User: The target is 3-hydroxyacyl-ACP dehydratase from Skermanella.

Target sequence: MTRYLDLCGEQRVRNGVFVAPLRPESYRAEHDPEFAEAGIPVYVLVEAMAQHACRASGTVLFEGRRAVPAQITNLVLAPVPAGGEYTLVATVGSRGQFGSVRCELRDTQGAVLASGTFMTSAITAAIEPRGAGEVAA

Starting minibinder: MLEYMKYMLEFTIKVILEILENQKGKKISKEFKKEIKKETKEVLKNAKTEDELFEGENKIKKKIDKYAQ

Predicted complex (target, then binder):
Amino acid sequence: MTRYLDLCGEQRVRNGVFVAPLRPESYRAEHDPEFAEAGIPVYVLVEAMAQHACRASGTVLFEGRRAVPAQITNLVLAPVPAGGEYTLVATVGSRGQFGSVRCELRDTQGAVLASGTFMTSAITAAIEPRGAGEVAA
Amino acid sequence: MLEYMKYMLEFTIKVILEILENQKGKKISKEFKKEIKKETKEVLKNAKTEDELFEGENKIKKKIDKYAQ
């Protein structure tokens, strides 16, 4: 199960902008029960934006290969109530061999409650396949 | 998928510590950072399923949250 990595709903593209709904339920009660009372934790917001940025840059820059976050800059965070509806918005650029993805979390009024610039890169299978080093295999 | 989740877990823990230090002004001891990095590496090494990875991640996050209180 990849429930933790399902913080972003179905991704759609509009004029080069990638949009997906925030799906915090895959994270909440099983993982952090205080989530519902204190609002969405900052680390959930960052994780969701990272997932969205990586999916978007994977599609645009890496021919569908898995992308991973390498760095985040210009991170801005405001309180995000737990019960709201939120949308992730990503604009994909590049810098050298990296994706440079400006990602925002917006409420239904269009207000930007979280944002950051994610540098992403394609993961390579050559780095350390989990099963490749097994001796007992 | 499991390898991808492990990569994301390591990134997420690193970012949480950076947020606490750089944006919340918390002083996080060198010893605590080493403990968290060590515990993260143990989870990454020992987790064989996605559920074990989630459980390990949750324990680490709760430990960080309690430290930051």

Model: Every structure and outcome here is computed, and none has been confirmed by experiment.

User: What is the expected binding outcome of Lys61 to Thr, in the binder's third helix?

Model: Likely comparable to the starting design, which remains the parent. Both side chains rest against the target's Tyr43, so the shorter threonine appears sufficient for that contact.

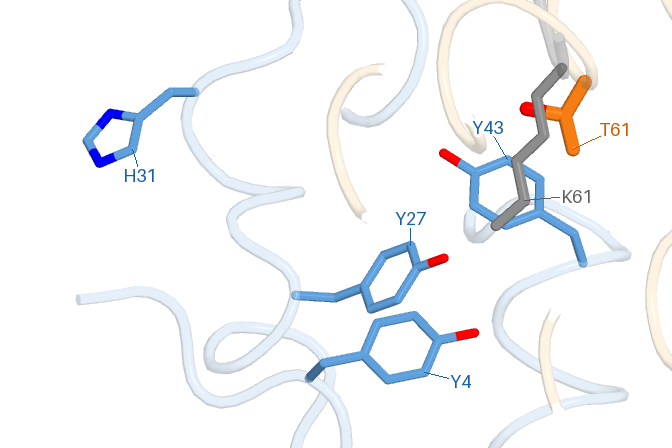
Lys61 to Thr near the target's Tyr43, with the old side chain gray, the new one orange and target residues blue. Here and below, any dashes link polar atoms that lie close in one sampled model; the discussion ignores those that don't recur across predictions.

User: Would Phe11 to Tyr, in the first helix, hurt the binder's grip?

Model: Yes, it is predicted to weaken binding. Phenylalanine lies against the target's Pro69, whereas tyrosine cannot be placed reliably. The added hydroxyl may be hard to accommodate.

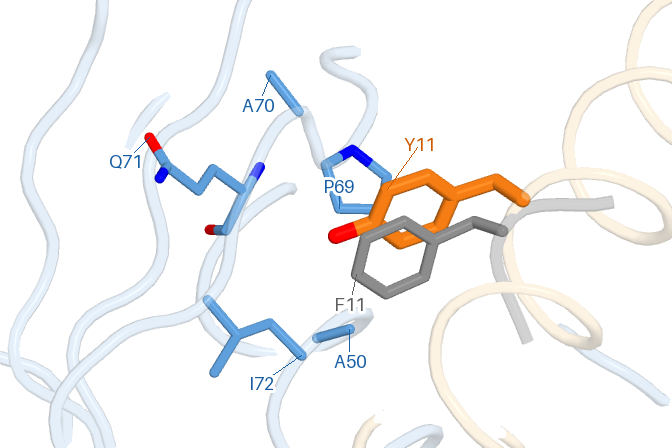
Phe11 to Tyr, with the target's Ala50, Pro69 and Ile72.

User: Does Glu3 to Tyr with Tyr7 to His outperform the parent?

Model: No, they are predicted to perform alike. In the first helix, position 3 trades a salt bridge with the target's Arg130 for contact with Ile127, while His7 keeps tyrosine's contact with the target's Val68. Neither edit is isolated, so their effects could be small or offsetting.

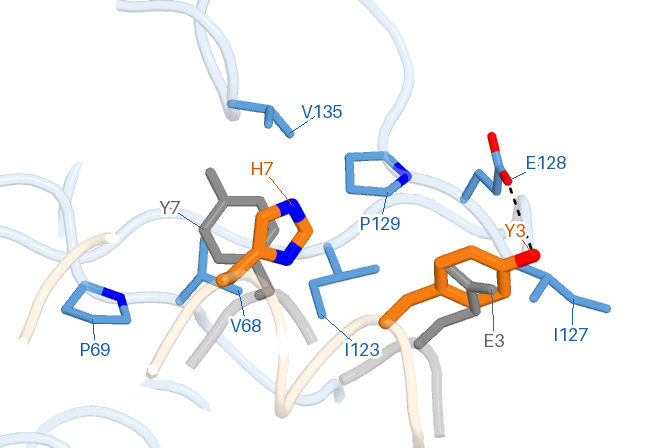
Glu3 to Tyr and Tyr7 to His, with the target's Val68 and Ile127.

User: Is Glu10 to Ile a stronger binder, a weaker binder or no change?

Model: A stronger binder, by prediction, and the new parent. Neither residue at this first-helix position touches the target consistently. The binder's Met1 gains contact with the target's Leu5, and its Met8 with the target's Glu47, but the contacts don't reveal why binding should improve.

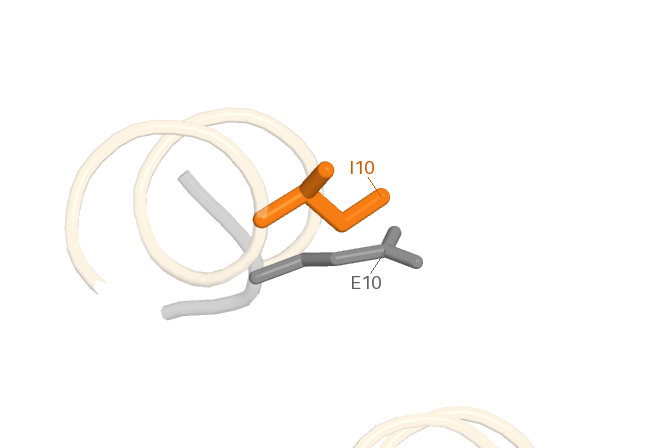
Glu10 to Ile, with no target residue close enough to draw.

User: How does binding shift, if at all, with Asn58 to Leu?

Model: Predicted binding shifts sharply upward, and Leu58 is carried forward. In the third helix, asparagine only grazes the target's Glu30 and His31, while leucine settles against its Tyr27. A nonpolar side chain probably suits that aromatic surface better than an amide that prefers water.

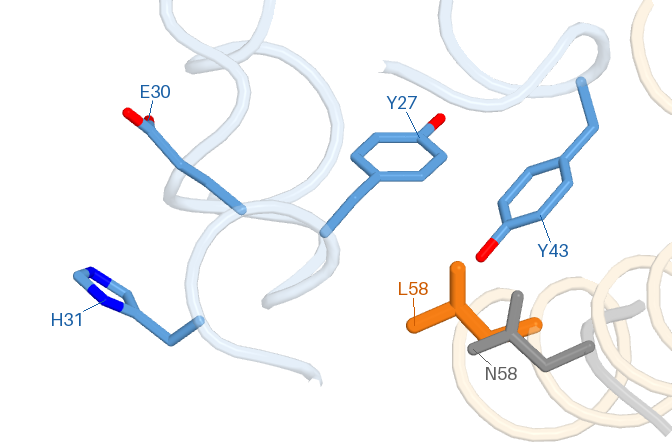
Asn58 to Leu, with the target's Tyr27, Glu30 and His31.

User: What is the expected outcome of the binder's Tyr4 to Leu?

Model: Likely much impaired. This first-helix tyrosine touches the target's own Tyr4, plus Arg66 and Val68. Leucine keeps Arg66 and reaches Ile123 but loses the others, suggesting that a broad, flat ring fills the site better.

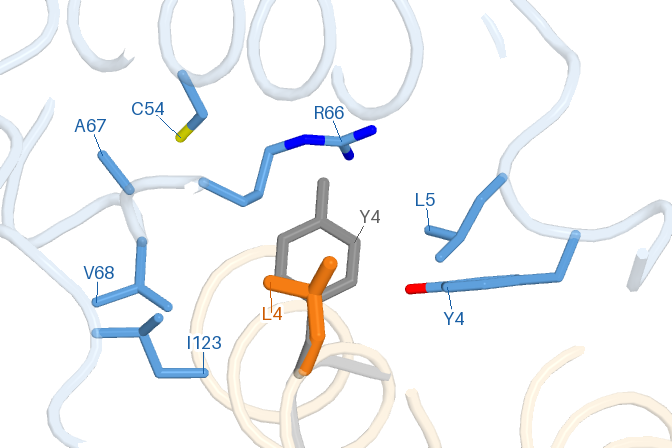
The binder's Tyr4 to Leu, with the target's Tyr4, Arg66, Val68 and Ile123.

User: Would Met5 to Ile, next along the helix, hurt the grip?

Model: Yes, modelled binding weakens greatly. Both residues touch the target's Tyr4, so the contacts alone don't explain it. Isoleucine branches near the backbone and may fit less readily than flexible methionine.

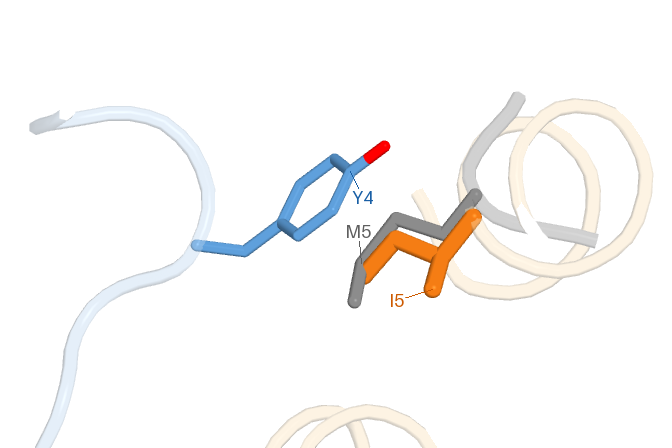
Met5 to Ile, beside the target's Tyr4.

User: Does Met5 to Phe outperform the parent?

Model: No, it is predicted to underperform by a wide margin. The ring keeps the target's Tyr4 and adds Leu5, but the binder's Met1, Tyr4 and Ile19 lose contacts. Both replacements suggest that this position needs methionine's slender, adaptable shape.

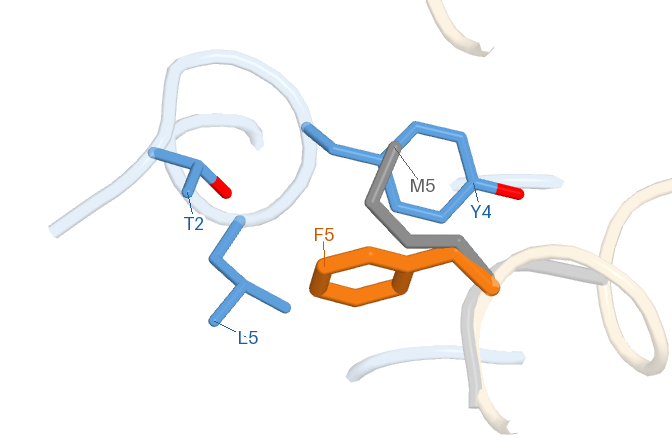
Met5 to Phe, with the target's Thr2, Tyr4 and Leu5.

User: Where does Glu57 to His fall: stronger, weaker or unchanged?

Model: Much weaker, by prediction. This third-helix glutamate sits near the target's negatively charged Glu47. Histidine removes that apparent repulsion and touches the target's Tyr4, so the local contacts don't account for the drop.

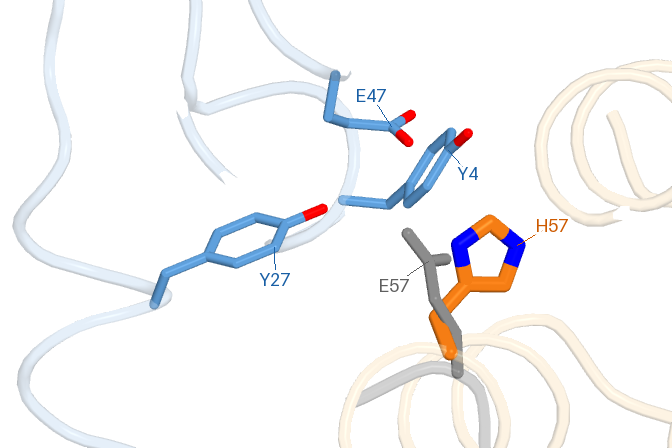
Glu57 to His, with the target's Tyr4, Tyr27 and Glu47.

User: How does binding shift with Lys61 to Tyr?

Model: It shifts steeply downward in the prediction. Tyrosine keeps the contact with the target's Tyr43 but replaces lysine's salt bridge to Glu47 with a hydrogen bond. Losing the charge pairing may be costly in this parent, and the binder's Asp51 and Lys62 also lose contacts.

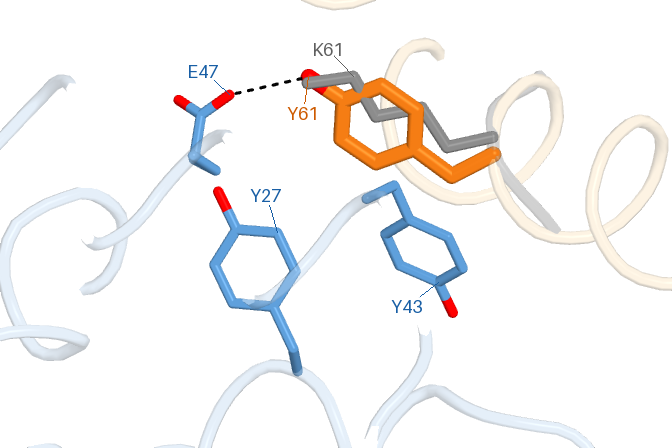
Lys61 to Tyr, with the target's Tyr27, Tyr43 and Glu47.

User: What is expected of Gln23 to Met together with Lys61 to Tyr?

Model: Likely impaired relative to the parent. Tyr61 makes the same exchange as before. In the first helix, Met23 touches the target's Leu75 but cannot make glutamine's hydrogen bond to that residue's backbone. The drop is smaller than with Tyr61 alone, so methionine is not clearly a liability.

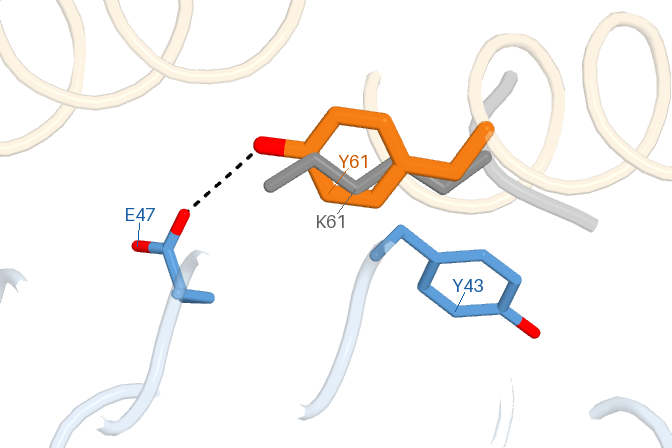
Lys61 to Tyr in the variant with Gln23 to Met, beside the target's Tyr43 and Glu47.

User: Would Phe54 to Glu, in the third helix, hurt the grip?

Model: Yes, it is expected to weaken binding. Phenylalanine lies against the target's Arg3, Tyr4 and Tyr27. Glutamate adds a salt bridge to Arg3 and hydrogen bonds to the backbone of the target's Tyr4 and Leu5, but loses Tyr27. Those bonds probably fail to repay the lost aromatic packing and the cost of drawing a charge out of water.

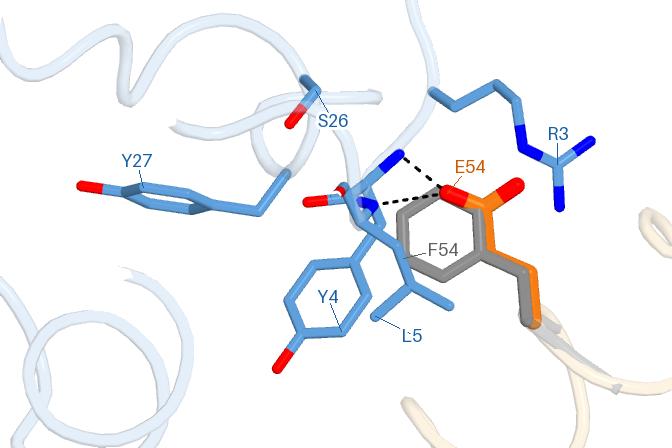
Phe54 to Glu, with the target's Arg3, Tyr4, Leu5 and Tyr27.

User: Does Lys24 to Tyr with Lys61 to Tyr outperform the parent?

Model: Yes, it is predicted to outperform, and both edits are kept. In the first helix, Lys24 hardly reaches the target's Val42, whereas Tyr24 rests against it. The neighboring Gln23 now hydrogen-bonds to the backbone of the target's Leu77, and Tyr61 again meets the target's Tyr43 and Glu47. Since Tyr61 alone fares poorly, Tyr24 appears to make the difference, perhaps by covering nonpolar surface, though it is not tested by itself.

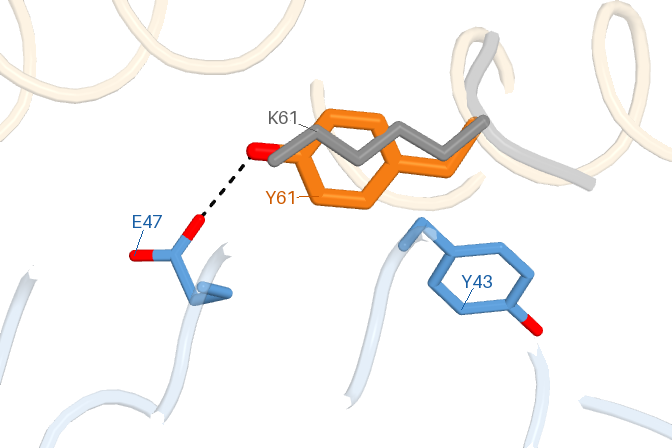
Lys61 to Tyr in the variant with Lys24 to Tyr, beside the target's Tyr43 and Glu47.

User: Is Lys45 to Asp stronger, weaker or unchanged?

Model: No change is predicted, so the parent stays. Neither residue at this second-helix position makes lasting contact with the target, which may be why reversing the charge matters little.

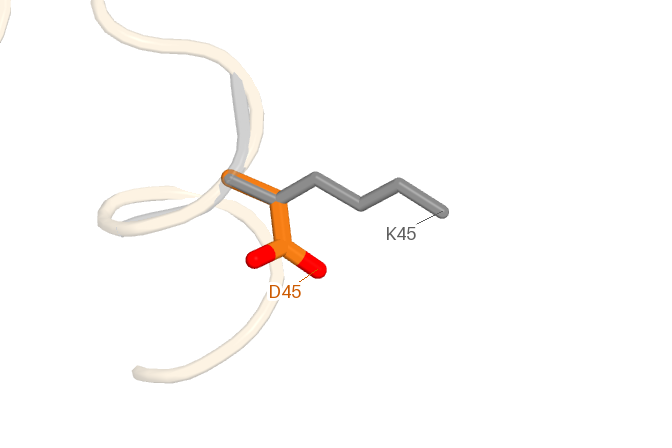
Lys45 to Asp, with no target residue close enough to draw.

User: How does binding shift with the binder's Tyr4 to Phe and Thr12 to Ile?

Model: Predicted binding doesn't shift, and neither edit is kept. Phe4 retains the target's Tyr4 and Arg66, exchanging Val68 for Cys54 and Ala67. In the same helix, Ile12 keeps the target's Val46 and adds Glu47. The ring at position 4 may matter more than its hydroxyl, although one edit could mask the other.

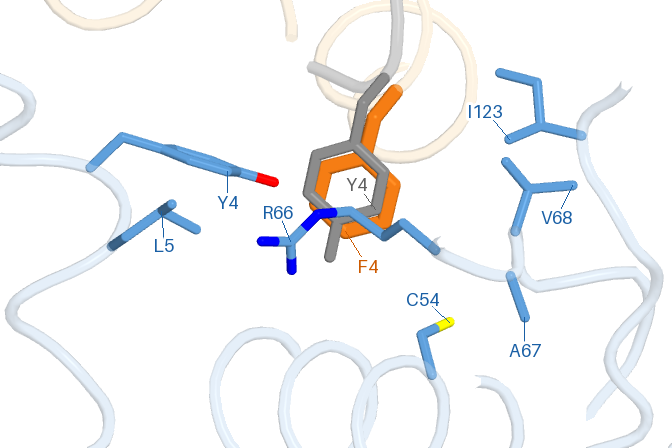
The binder's Tyr4 to Phe in the variant with Thr12 to Ile, near the target's Tyr4, Cys54 and Arg66.

User: What is the expected outcome of Glu57 to Leu?

Model: Likely much impaired. Leucine removes the negative charge near the target's Glu47 but finds no consistent partner, and the binder's Ile16 and Gln23 lose contacts. As with histidine, relieving the apparent repulsion doesn't pay, and glutamate's advantage remains unexplained.

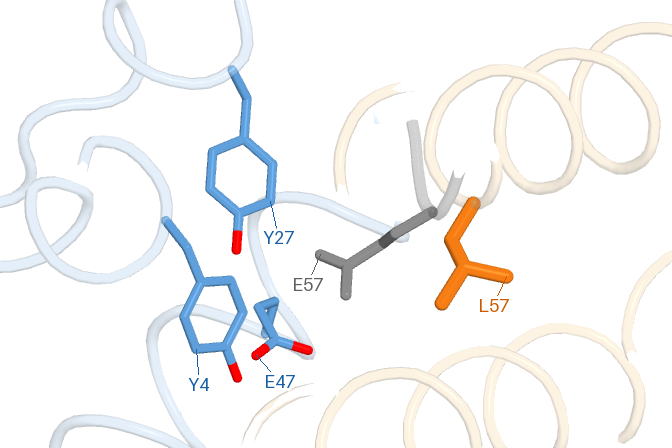
Glu57 to Leu, with the target's Tyr4, Tyr27 and Glu47.

User: Would Thr12 to Val hurt the grip?

Model: No, it is predicted to improve it, making this variant the parent. Valine keeps the target's Val46 and adds Glu47, while the binder's Phe11 gains the target's Ala50. Replacing a hydroxyl with a methyl preserves the shape and probably lets the position pack better against this target helix.

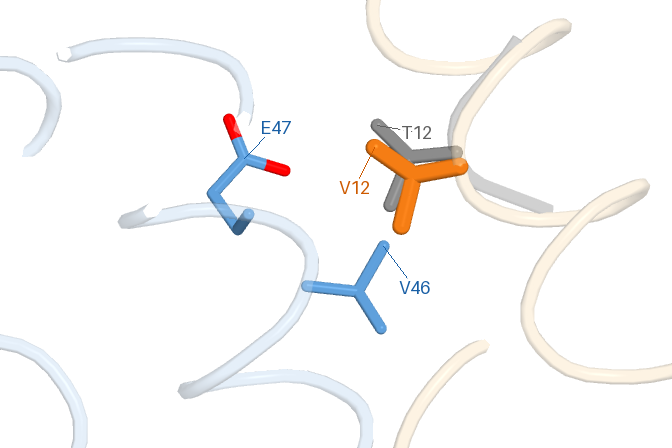
Thr12 to Val, with the target's Val46 and Glu47.

User: Does Asp51 to Lys, in the third helix, outperform the parent?

Model: No, it is predicted to fall far short. Aspartate hydrogen-bonds to the backbone of the target's Met1, while lysine gives that up and leans on the target's Tyr4. A short, acidic acceptor probably suits the start of the target chain better than a long, positive side chain.

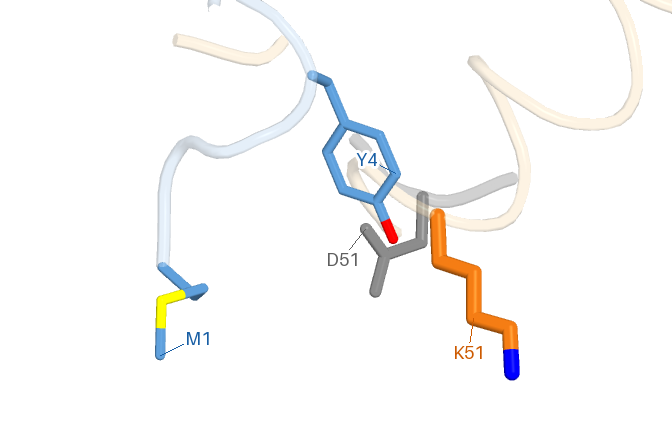
Asp51 to Lys, with the target's Met1 and Tyr4.

User: In this parent, is Phe11 to Tyr stronger, weaker or unchanged?

Model: Weaker again, by prediction. Phe11 nestles among the target's Ala50, Pro69, Ala70, Gln71, Ile72 and Phe118, and tyrosine keeps only Pro69 and Ala70. This largely nonpolar pocket appears to have little room for a hydroxyl.

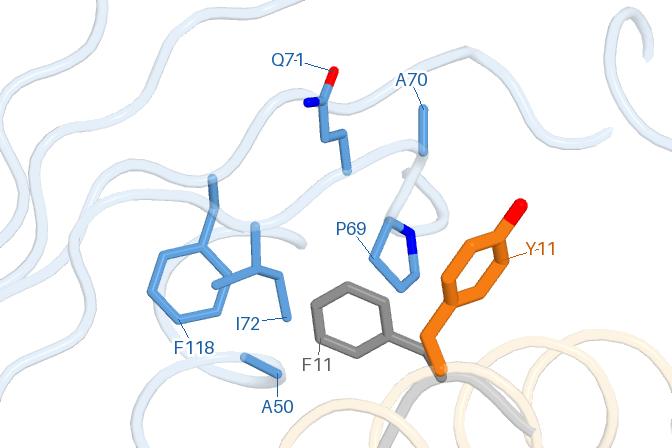
Phe11 to Tyr, with the target's Ala50, Pro69, Ile72 and Phe118.

User: Which design is best overall, and what does this target want from a binder?

Model: The best carries Glu10 to Ile, Thr12 to Val, Lys24 to Tyr, Asn58 to Leu and Lys61 to Tyr. It has a confidently modelled interface and is predicted to bind far better than the starting design.

Final sequence: MLEYMKYMLIFVIKVILEILENQYGKKISKEFKKEIKKETKEVLKNAKTEDELFEGELKIYKKIDKYAQ

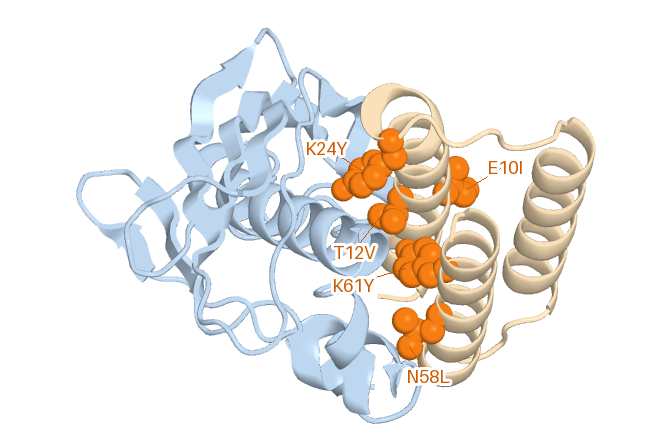
The final complex, with the target pale blue, the binder pale orange and side chains that differ from the start as orange spheres.

The predictions favor well-fitted nonpolar contacts from the binder's first and third helices. On the first, they favor an aromatic ring at position 4, flexible methionine at 5 against the target's Tyr4, phenylalanine at 11 in the pocket by the target's Pro69, and valine at 12 against its Val46. Ile10 helps without a direct contact.

On the third helix, they favor Phe54 and Leu58 against the target's Tyr27, Asp51 bonding to the target's backbone, and Glu57 despite the like charge nearby. Tyr61 is favored only alongside Tyr24, which covers the target's Val42.

They argue against leucine at binder position 4, branched or aromatic replacements at 5, a hydroxyl on the ring at 11, lysine at 51, trading the ring at 54 for polar bonds, and replacing Glu57 merely to relieve repulsion.